Biochemist: The target is an Actinomycetes protein containing the C-terminal domain of the microcin J25-processing protein McjB.

Its sequence is: MNRPLDAARPRLSPRRRLPARTAVAAACLLARLSPRHLRAVLSLLRRGARPATHDQALAARRDVTATSTLCAGRYCLQRSLAVVLLCRLRGTWPAWCTGVRMPPFAAHAWVEVDGRPVGEPEDVATYHVLITVPPK

The starting antibody Fv is: VH: EVQLVESGGGLVQPGRSLRLSCTTSGFTFSIFGMSWFRQAPGKGLEWVGFIDNSSYGSTAEYAAFVKGRFTISRDDSRSIAYLQMTSLKPEDTAVYYCSREGDPKDLFQYWGQGTLVTVSS VL: DILMTQTPLSLSVTPGQPASISCKSSQSLLYWEELNPLYWYLQKPGQSPQLLIYEASKRASGVPERFSGSGSGTDFTLKIRRVEAEDVGVYYCMQVLQTPLTFGQGTKVEIK

A model of the two together, with the target as the first chain:
């Protein structure tokens, strides 16, 4: 059982919409990778980026959700990847996280800044982290 | 300190109903799911079902043997989970336990003492 | 439903000797090449269950180092390096990959 998606979908200017759509498209490709390959690719991509602030990660998350409304469960991986990729395009990197809770068994993916999940319901803090790619 | 106390067990005749309570304290009940388990005398553990937290709509799932007879509910304001049992059968005789779900590192680490339900003529 | 099969169902052990319990699942529990949601519990006589091992191989808080879990996929093992008198009781494996949650039949460990 997956987390409900944010319902908000604010209008974006074309200048914000294009990079967000690009990040989402790239995230869809990355989401096909095995956990090992995904960790390796993200570890490479984070090189040279500054740690994101909470506001920067949240802004990226809002832009991503404004351009992708079709997800349930599976799209949390795609969403979290798009957020880190969009942050990377903007020169920053939040911590990318994936984890589980049980029961019922559920997997989730999100981003954190300073150990705090960004734009997530309160109970995400109780998930057990399986993989994280923090800023370097 | 996390505590769970099951109550409401007793001797009932087949076909009757009984409601069990799981009273909790020491944690924020509303952000955790809750499972019910049972153990017939001298037998192994068996999962009865669970109820999720309100972020997941407080939905419940049940083991196949329960279908249609038991209902799990929760009252977040009182930090209590319930197991409503109907159409009780002698094979439902067991000690019933509740336990907290959530973090994989302490999944079902906390159990109450159990409450005995005996279904007999 | 995922069937969990424990062997042996009963085990008599001389104090200080090792014990080993096998748990096999009817289908693989491995999630995303990383996680085996397989749990071990001990129920001491007259007590409620207590968590020993989470995620197949990780000791829960406060569990002695003599307990270890291993395995992946369908085959899992709980080992007690040197059995002590306080270790008597019934050991259960449980899968948490999907509902219904299912236990093995239990392995009763006794002291010789």
């Amino acid at each position: 059982m997956n987390r409900p998606l944010d319902a908000a979908r604010p209008r974006l200017s074309p200048r914000r919409r294009l990079p967000a759509r690009t990040a989402v498209a790239a995230a869809c490709l990355l989401a096909r990778l095995s956990p090992r390959h995904l960790r390796a690719v993200l570890s490479l991509l984070r090189r040279g980026a500054r740690p994101a602030t909470h506001d920067q990660a949240l802004a990226a998350r809002r832009d991503v959700t404004a351009t992708s409304t079709l997800c349930a469960g599976r799209y949390c991986l795609q969403r979290s990847l798009a957020v880190v990729l969009l942050c990377r395009l903007r020169g920053t990197w939040p911590a990318w996280c994936t984890g589980v809770r049980m029961p019922p068994f559920a997997a989730h993916a999100w981003v954190e800044v300073d150990g705090r999940p960004v734009g997530e319901p309160e109970d995400v803090a109780t998930y057990h982290v399986l993989i994280t790619v923090p800023p370097k | 300190e996390v505590q769970l106390v099951e109550s409401g067990g007793g001797l009932v005749q087949p076909g009757r109903s009984l409601r069990l309570s799981c009273t909790t304290s020491g944690f924020t009940f509303s952000i955790f799911g809750m499972s019910w388990f049972r153990q017939a005398p001298g037998k192994g553990l068996e999962w009865v079902g669970f109820i999720d937290n309100s972020s997941y709509g407080s939905t419940a799932e049940y083991a196949a043997f329960v279908k249609g007879r038991f209902t799990i509910s929760r009252d977040d304001s009182r930090s209590i989970a319930y197991l409503q049992m109907t159409s009780l059968k002698p094979e439902d005789t067991a000690v019933y336990y509740c336990s907290r779900e959530g973090d994989p590192k302490d999944l079902f680490q906390y159990w109450g003492q159990g409450t005995l339900v005996t279904v007999s003529s | 439903d995922i069937l969990m099969t424990q062997t042996p169902l009963s085990l008599s052990v001389t104090p200080g000797q090792p014990a080993s319990i096998s748990c096999k699942s009817s289908q693989s529990l491995l999630y995303w090449e990383e996680l085996n949601p397989l749990y071990w519990y001990l129920q001491k006589p007259g007590q409620s269950p207590q968590l020993l091992i989470y995620e197949a191989s990780k000791r829960a808080s406060g569990v002695p180092e003599r307990f270890s879990g291993s395995g992946s996929g369908t085959d899992f093992t709980l080992k007690i390096r040197r059995v002590e008198a306080e270790d008597v009781g019934v050991y259960y494996c449980m899968q948490v990959l999907q509902t219904p949650l299912t236990f093995g039949q239990g392995t009763k460990v006794e002291i010789k």

What is the site like?

Structural biologist: With each chain numbered sequentially, it centres on the target's hydrophobic loop from M102 to F105. Neighbouring strands carry V100, R101, H128 and L130, and helices supply P35, E122, D123 and T126. All structures and outcomes here are computed, not measured.

Biochemist: What does heavy-chain F50G do?

Structural biologist: It underperforms the starting design in silico. The ring rests against target P104, and glycine probably leaves a gap, though the mutant has no reliable pose to confirm that.

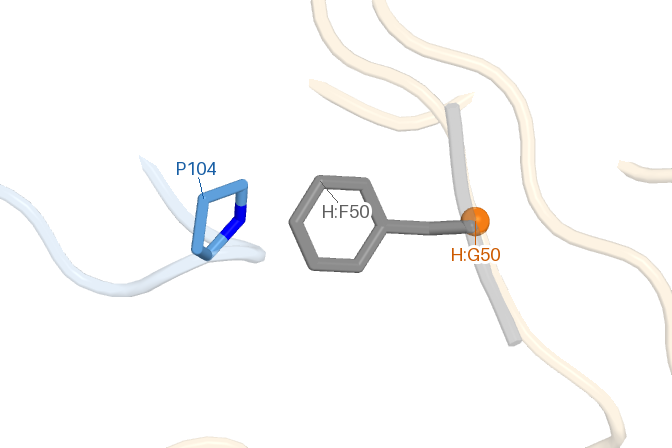
Heavy-chain F50G near target P104, with old side chains gray, new ones orange and target residues blue. Here and below, any dashes link polar atoms that lie close in one sampled model; the text follows the consensus of the predictions, so the two can differ.

Biochemist: And heavy-chain I31L+E101Q?

Structural biologist: This outperforms in silico and becomes the parent sequence, the base for further mutations. Isoleucine only grazes the target helix, whereas leucine lies against its E122 and D123. Glutamine keeps glutamate's packing on target P103, and its amide adds a hydrogen bond to that backbone. Either mutation could be responsible.

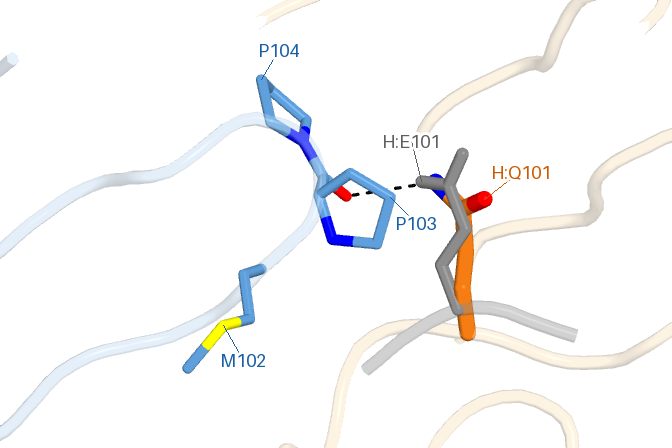
Heavy-chain E101Q beside target M102, P103 and P104.

Biochemist: What about light-chain W32N?

Structural biologist: It roughly ties, so the parent sequence stays. Tryptophan covers target P35, T98 and I131, while asparagine just brushes P35 and L130. The contacts don't explain why this loss is tolerated.

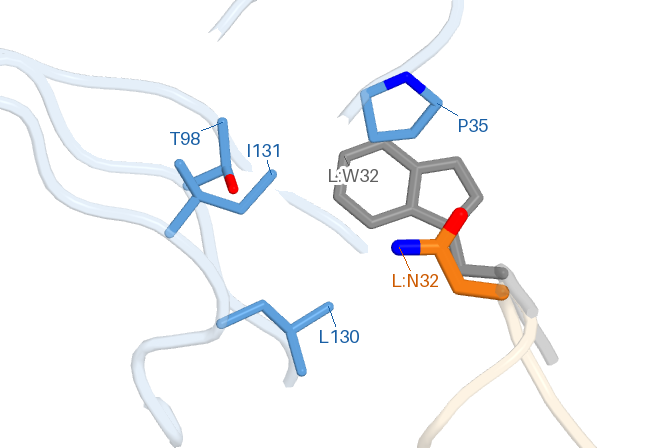
Light-chain W32N with target P35, T98, L130 and I131.

Biochemist: Heavy-chain L31K+Q101E?

Structural biologist: The prediction hardly moves, and the pair is not kept. Packing on target E122 and D123 disappears, as does the hydrogen bond to P103, so neither interaction seems essential.

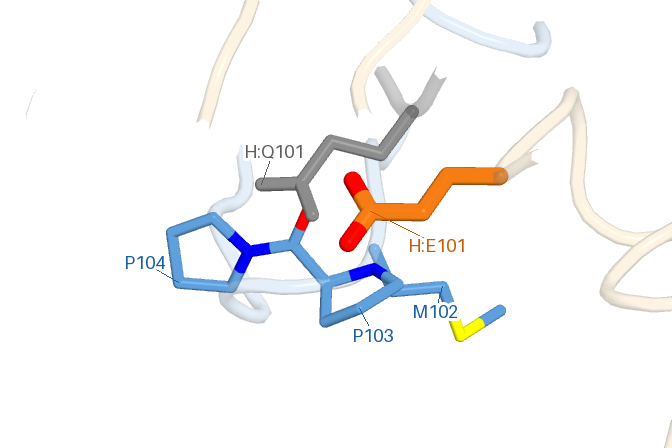
Heavy-chain Q101E beside target M102, P103 and P104.

Biochemist: How does heavy-chain L31F+G102D with light-chain W32S fare?

Structural biologist: It underperforms badly in silico, with no trustworthy pose. Heavy-chain G102 hydrogen-bonds to target M102, backbone to backbone, and burying a charge there might be costly, but the three effects can't be separated.

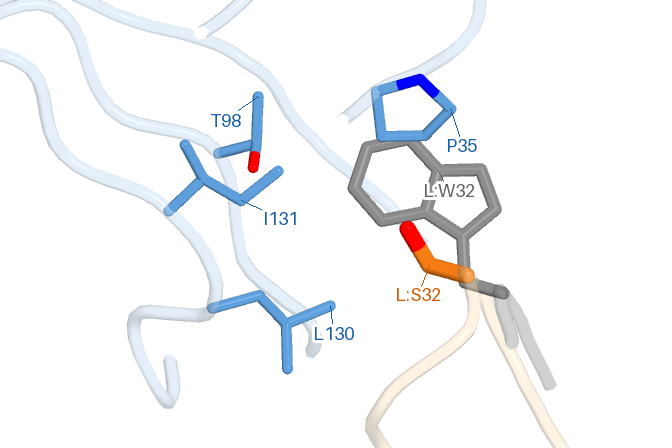
Light-chain W32S with target P35, T98, L130 and I131.

Biochemist: And heavy-chain L31K+D52E?

Structural biologist: It comes out about level, leaving the parent sequence unchanged. Lysine gives up leucine's helix contacts. Glutamate preserves the salt bridge to target R101 and touches target P104, suggesting either acid serves.

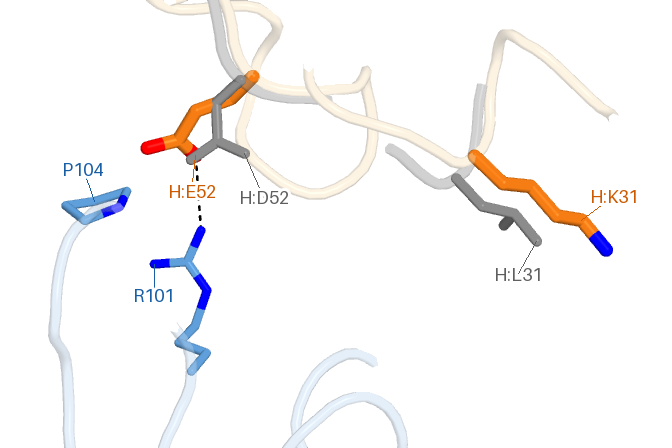
Heavy-chain L31K+D52E with target R101 and P104, the old binder overlaid on the new pose.

Biochemist: What of heavy-chain L31I+D52T+D103R?

Structural biologist: That mutant underperforms in silico. Arginine leans on target T126, which aspartate only skims, but isoleucine loosens the helix contact, and threonine touches target P104 without pairing with R101. The lost salt bridge is a plausible cause, though not isolated.

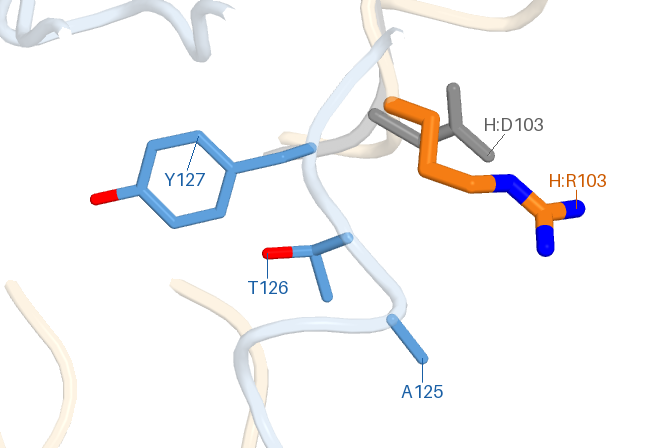
Heavy-chain D103R near target A125, T126 and Y127.

Biochemist: Heavy-chain G102L?

Structural biologist: It outperforms by a wide margin in silico and becomes the parent sequence. Leucine retains the backbone bond to target M102 and reaches target H128. Elsewhere, heavy-chain N53 settles against target D123, while heavy-chain Q101 loses its bond to target P103. Leucine may fill spare space and steady a loop that glycine leaves flexible.

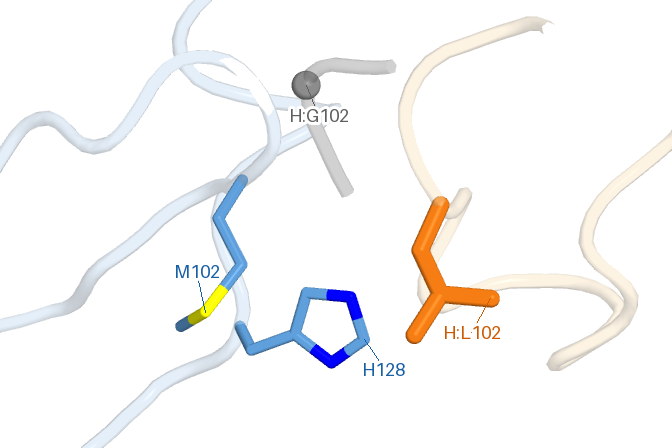
Heavy-chain G102L with target M102 and H128, the old binder overlaid on the new pose.

Biochemist: How about heavy-chain L31E+F50S?

Structural biologist: In silico it underperforms heavily. Both positions let go of the target, the former of E122 and D123, the latter of P104. Those acids may repel glutamate, and serine is probably too small to replace the ring.

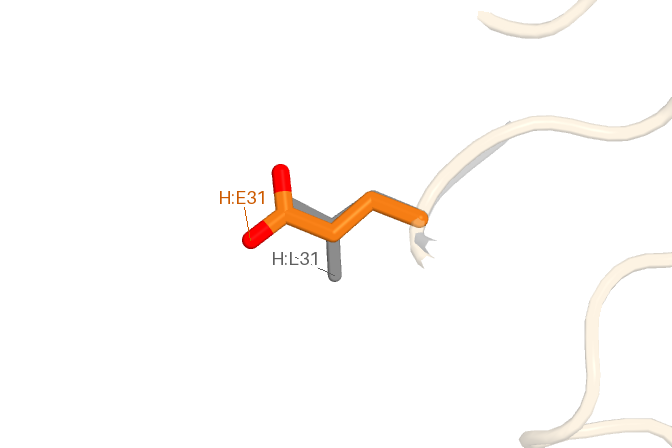
Heavy-chain L31E, the old binder overlaid on the new pose, with no target residue close enough to draw.

Biochemist: And light-chain L35R+P37G?

Structural biologist: This also underperforms greatly in silico. Arginine keeps target L130 and hydrogen-bonds to H128, but loses V100. Glycine surrenders most of proline's contact with target M102 and F105. Charge and flexibility may both suit this greasy patch poorly.

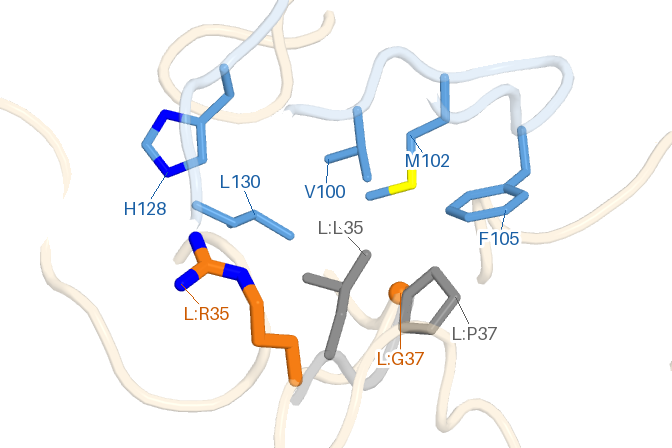
Light-chain L35R+P37G among target V100, M102, F105, H128 and L130.

Biochemist: What does light-chain L35I do?

Structural biologist: It underperforms sharply in silico. Isoleucine holds target L130 but not V100, and heavy-chain L102 slips off target H128. Branching nearer the backbone may fit poorly in this parent sequence.

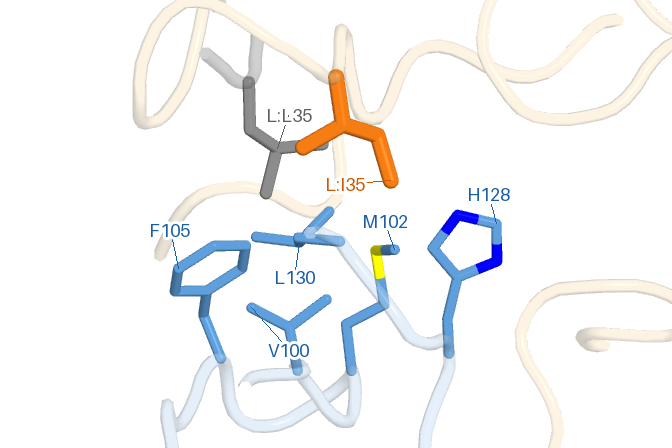
Light-chain L35I among target V100, M102, F105, H128 and L130.

Biochemist: Heavy-chain N53G?

Structural biologist: The mutant underperforms by a long way in silico. Asparagine's hydrogen bond and packing with target D123 vanish, and heavy-chain L31 and F32 also leave that helix. Asparagine seems to anchor this edge.

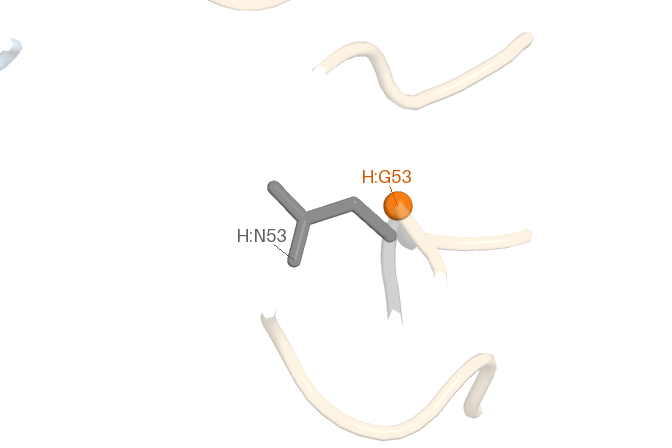
Heavy-chain N53G, the old binder overlaid on the new pose, with no target residue near enough to show.

Biochemist: What about heavy-chain Y56D+L102A with light-chain W32F?

Structural biologist: Together they underperform severely in silico. Aspartate trades tyrosine's broad packing and hydrogen bond to target Y127 for a salt bridge with R101, but sits near the like-charged target D123. Alanine keeps the backbone bond yet misses target H128, while phenylalanine retains most of tryptophan's contacts. The heavy-chain mutations look the likelier causes.

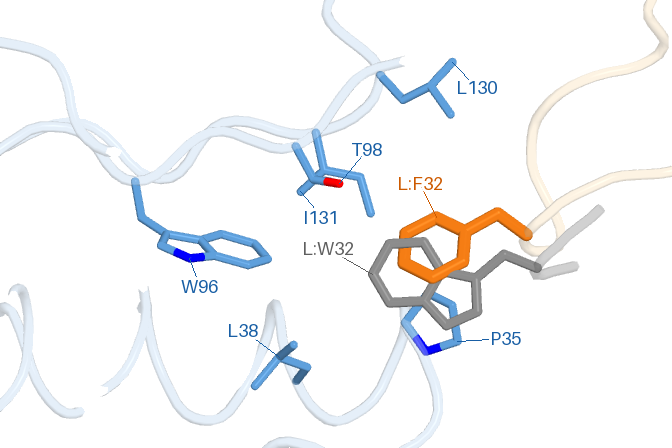
Light-chain W32F with target P35, L38, W96, T98, L130 and I131.

Biochemist: And heavy-chain F32S?

Structural biologist: It underperforms in silico. The ring's contact with target T126 goes, and heavy-chain N53 releases target D123, so these helix contacts appear to support each other.

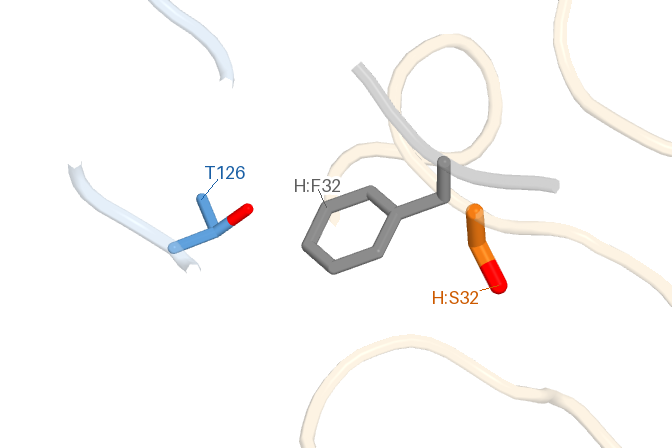
Heavy-chain F32S beside target T126.

Biochemist: Heavy-chain Y56F with light-chain Y31T?

Structural biologist: The pair underperforms in silico, and the pose shifts. Lacking the hydroxyl, phenylalanine cannot hydrogen-bond to target Y127 and lies on D123 and T126 instead. The smaller threonine keeps target F105 but loses A107. Either loss could matter.

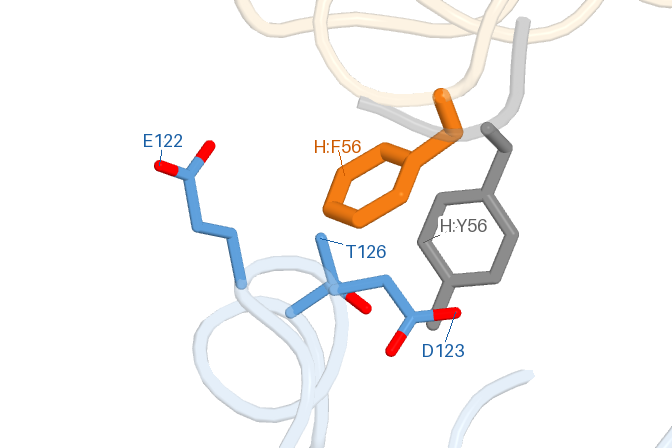
Heavy-chain Y56F near target E122, D123 and T126, the old binder overlaid on the new pose.

Biochemist: How does light-chain Y31W compare?

Structural biologist: It about matches the parent sequence and isn't adopted. The larger ring adds target V100 and L130 to F105 and A107, while heavy-chain L102 loses target H128. Wider coverage need not improve predicted binding.

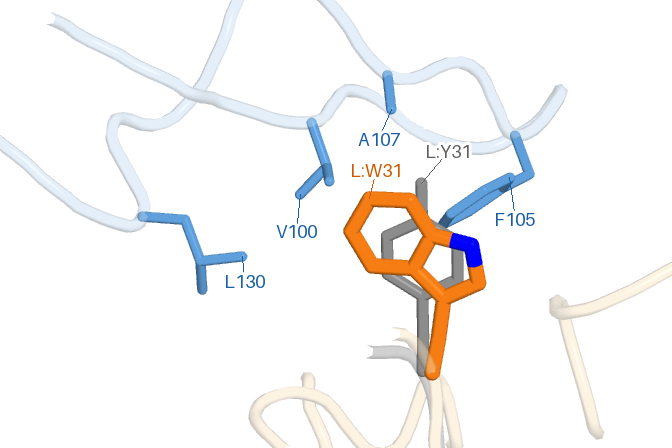
Light-chain Y31W with target V100, F105, A107 and L130.

Biochemist: And heavy-chain S54E+F108N with light-chain L35I?

Structural biologist: This outperforms in silico and is carried forward. Neither heavy-chain position touches the target consistently, before or after. Isoleucine now reaches both target V100 and L130, and light-chain K58 hydrogen-bonds to target H128 as heavy-chain L102 leaves it. Since light-chain L35I alone is harmful, one or both heavy-chain mutations presumably compensate indirectly; the contacts don't show how.

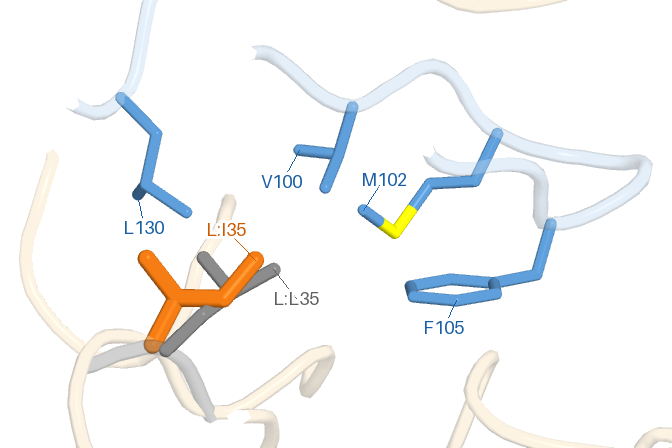
Light-chain L35I among target V100, M102, F105 and L130.

Biochemist: Which design is best overall?

Structural biologist: That one, which far outperforms the start in silico. It carries heavy-chain I31L+S54E+E101Q+G102L+F108N and light-chain L35I.

Its sequence is: VH: EVQLVESGGGLVQPGRSLRLSCTTSGFTFSLFGMSWFRQAPGKGLEWVGFIDNESYGSTAEYAAFVKGRFTISRDDSRSIAYLQMTSLKPEDTAVYYCSRQLDPKDLNQYWGQGTLVTVSS VL: DILMTQTPLSLSVTPGQPASISCKSSQSLLYWEEINPLYWYLQKPGQSPQLLIYEASKRASGVPERFSGSGSGTDFTLKIRRVEAEDVGVYYCMQVLQTPLTFGQGTKVEIK

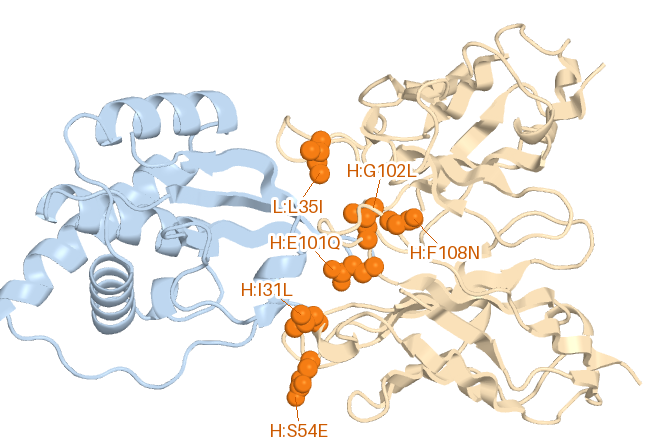
The final complex, with the target pale blue, the binder pale orange and side chains that differ from the start as orange spheres.

Biochemist: So what does this target want from a binder?

Structural biologist: The predictions favor hydrophobic packing around its central loop, with polar anchors alongside. In the heavy chain, that means a ring at 50 against target P104, and leucine at 102 with its backbone bonded to target M102. They also favor an acid at heavy-chain 52 for target R101, heavy-chain N53 and F32 for target D123 and T126, and probably tyrosine at heavy-chain 56 for target Y127.

At light-chain 35 they favor an aliphatic side chain reaching both target V100 and L130, with the choice depending on the surrounding sequence, and probably proline at light-chain 37. There is more latitude at light-chain 31, which accepts tryptophan, and light-chain 32, which accepts asparagine. They argue against shrinking the anchors to glycine or serine and, less certainly, against placing acids close to target E122 and D123 or charge in the hydrophobic patch.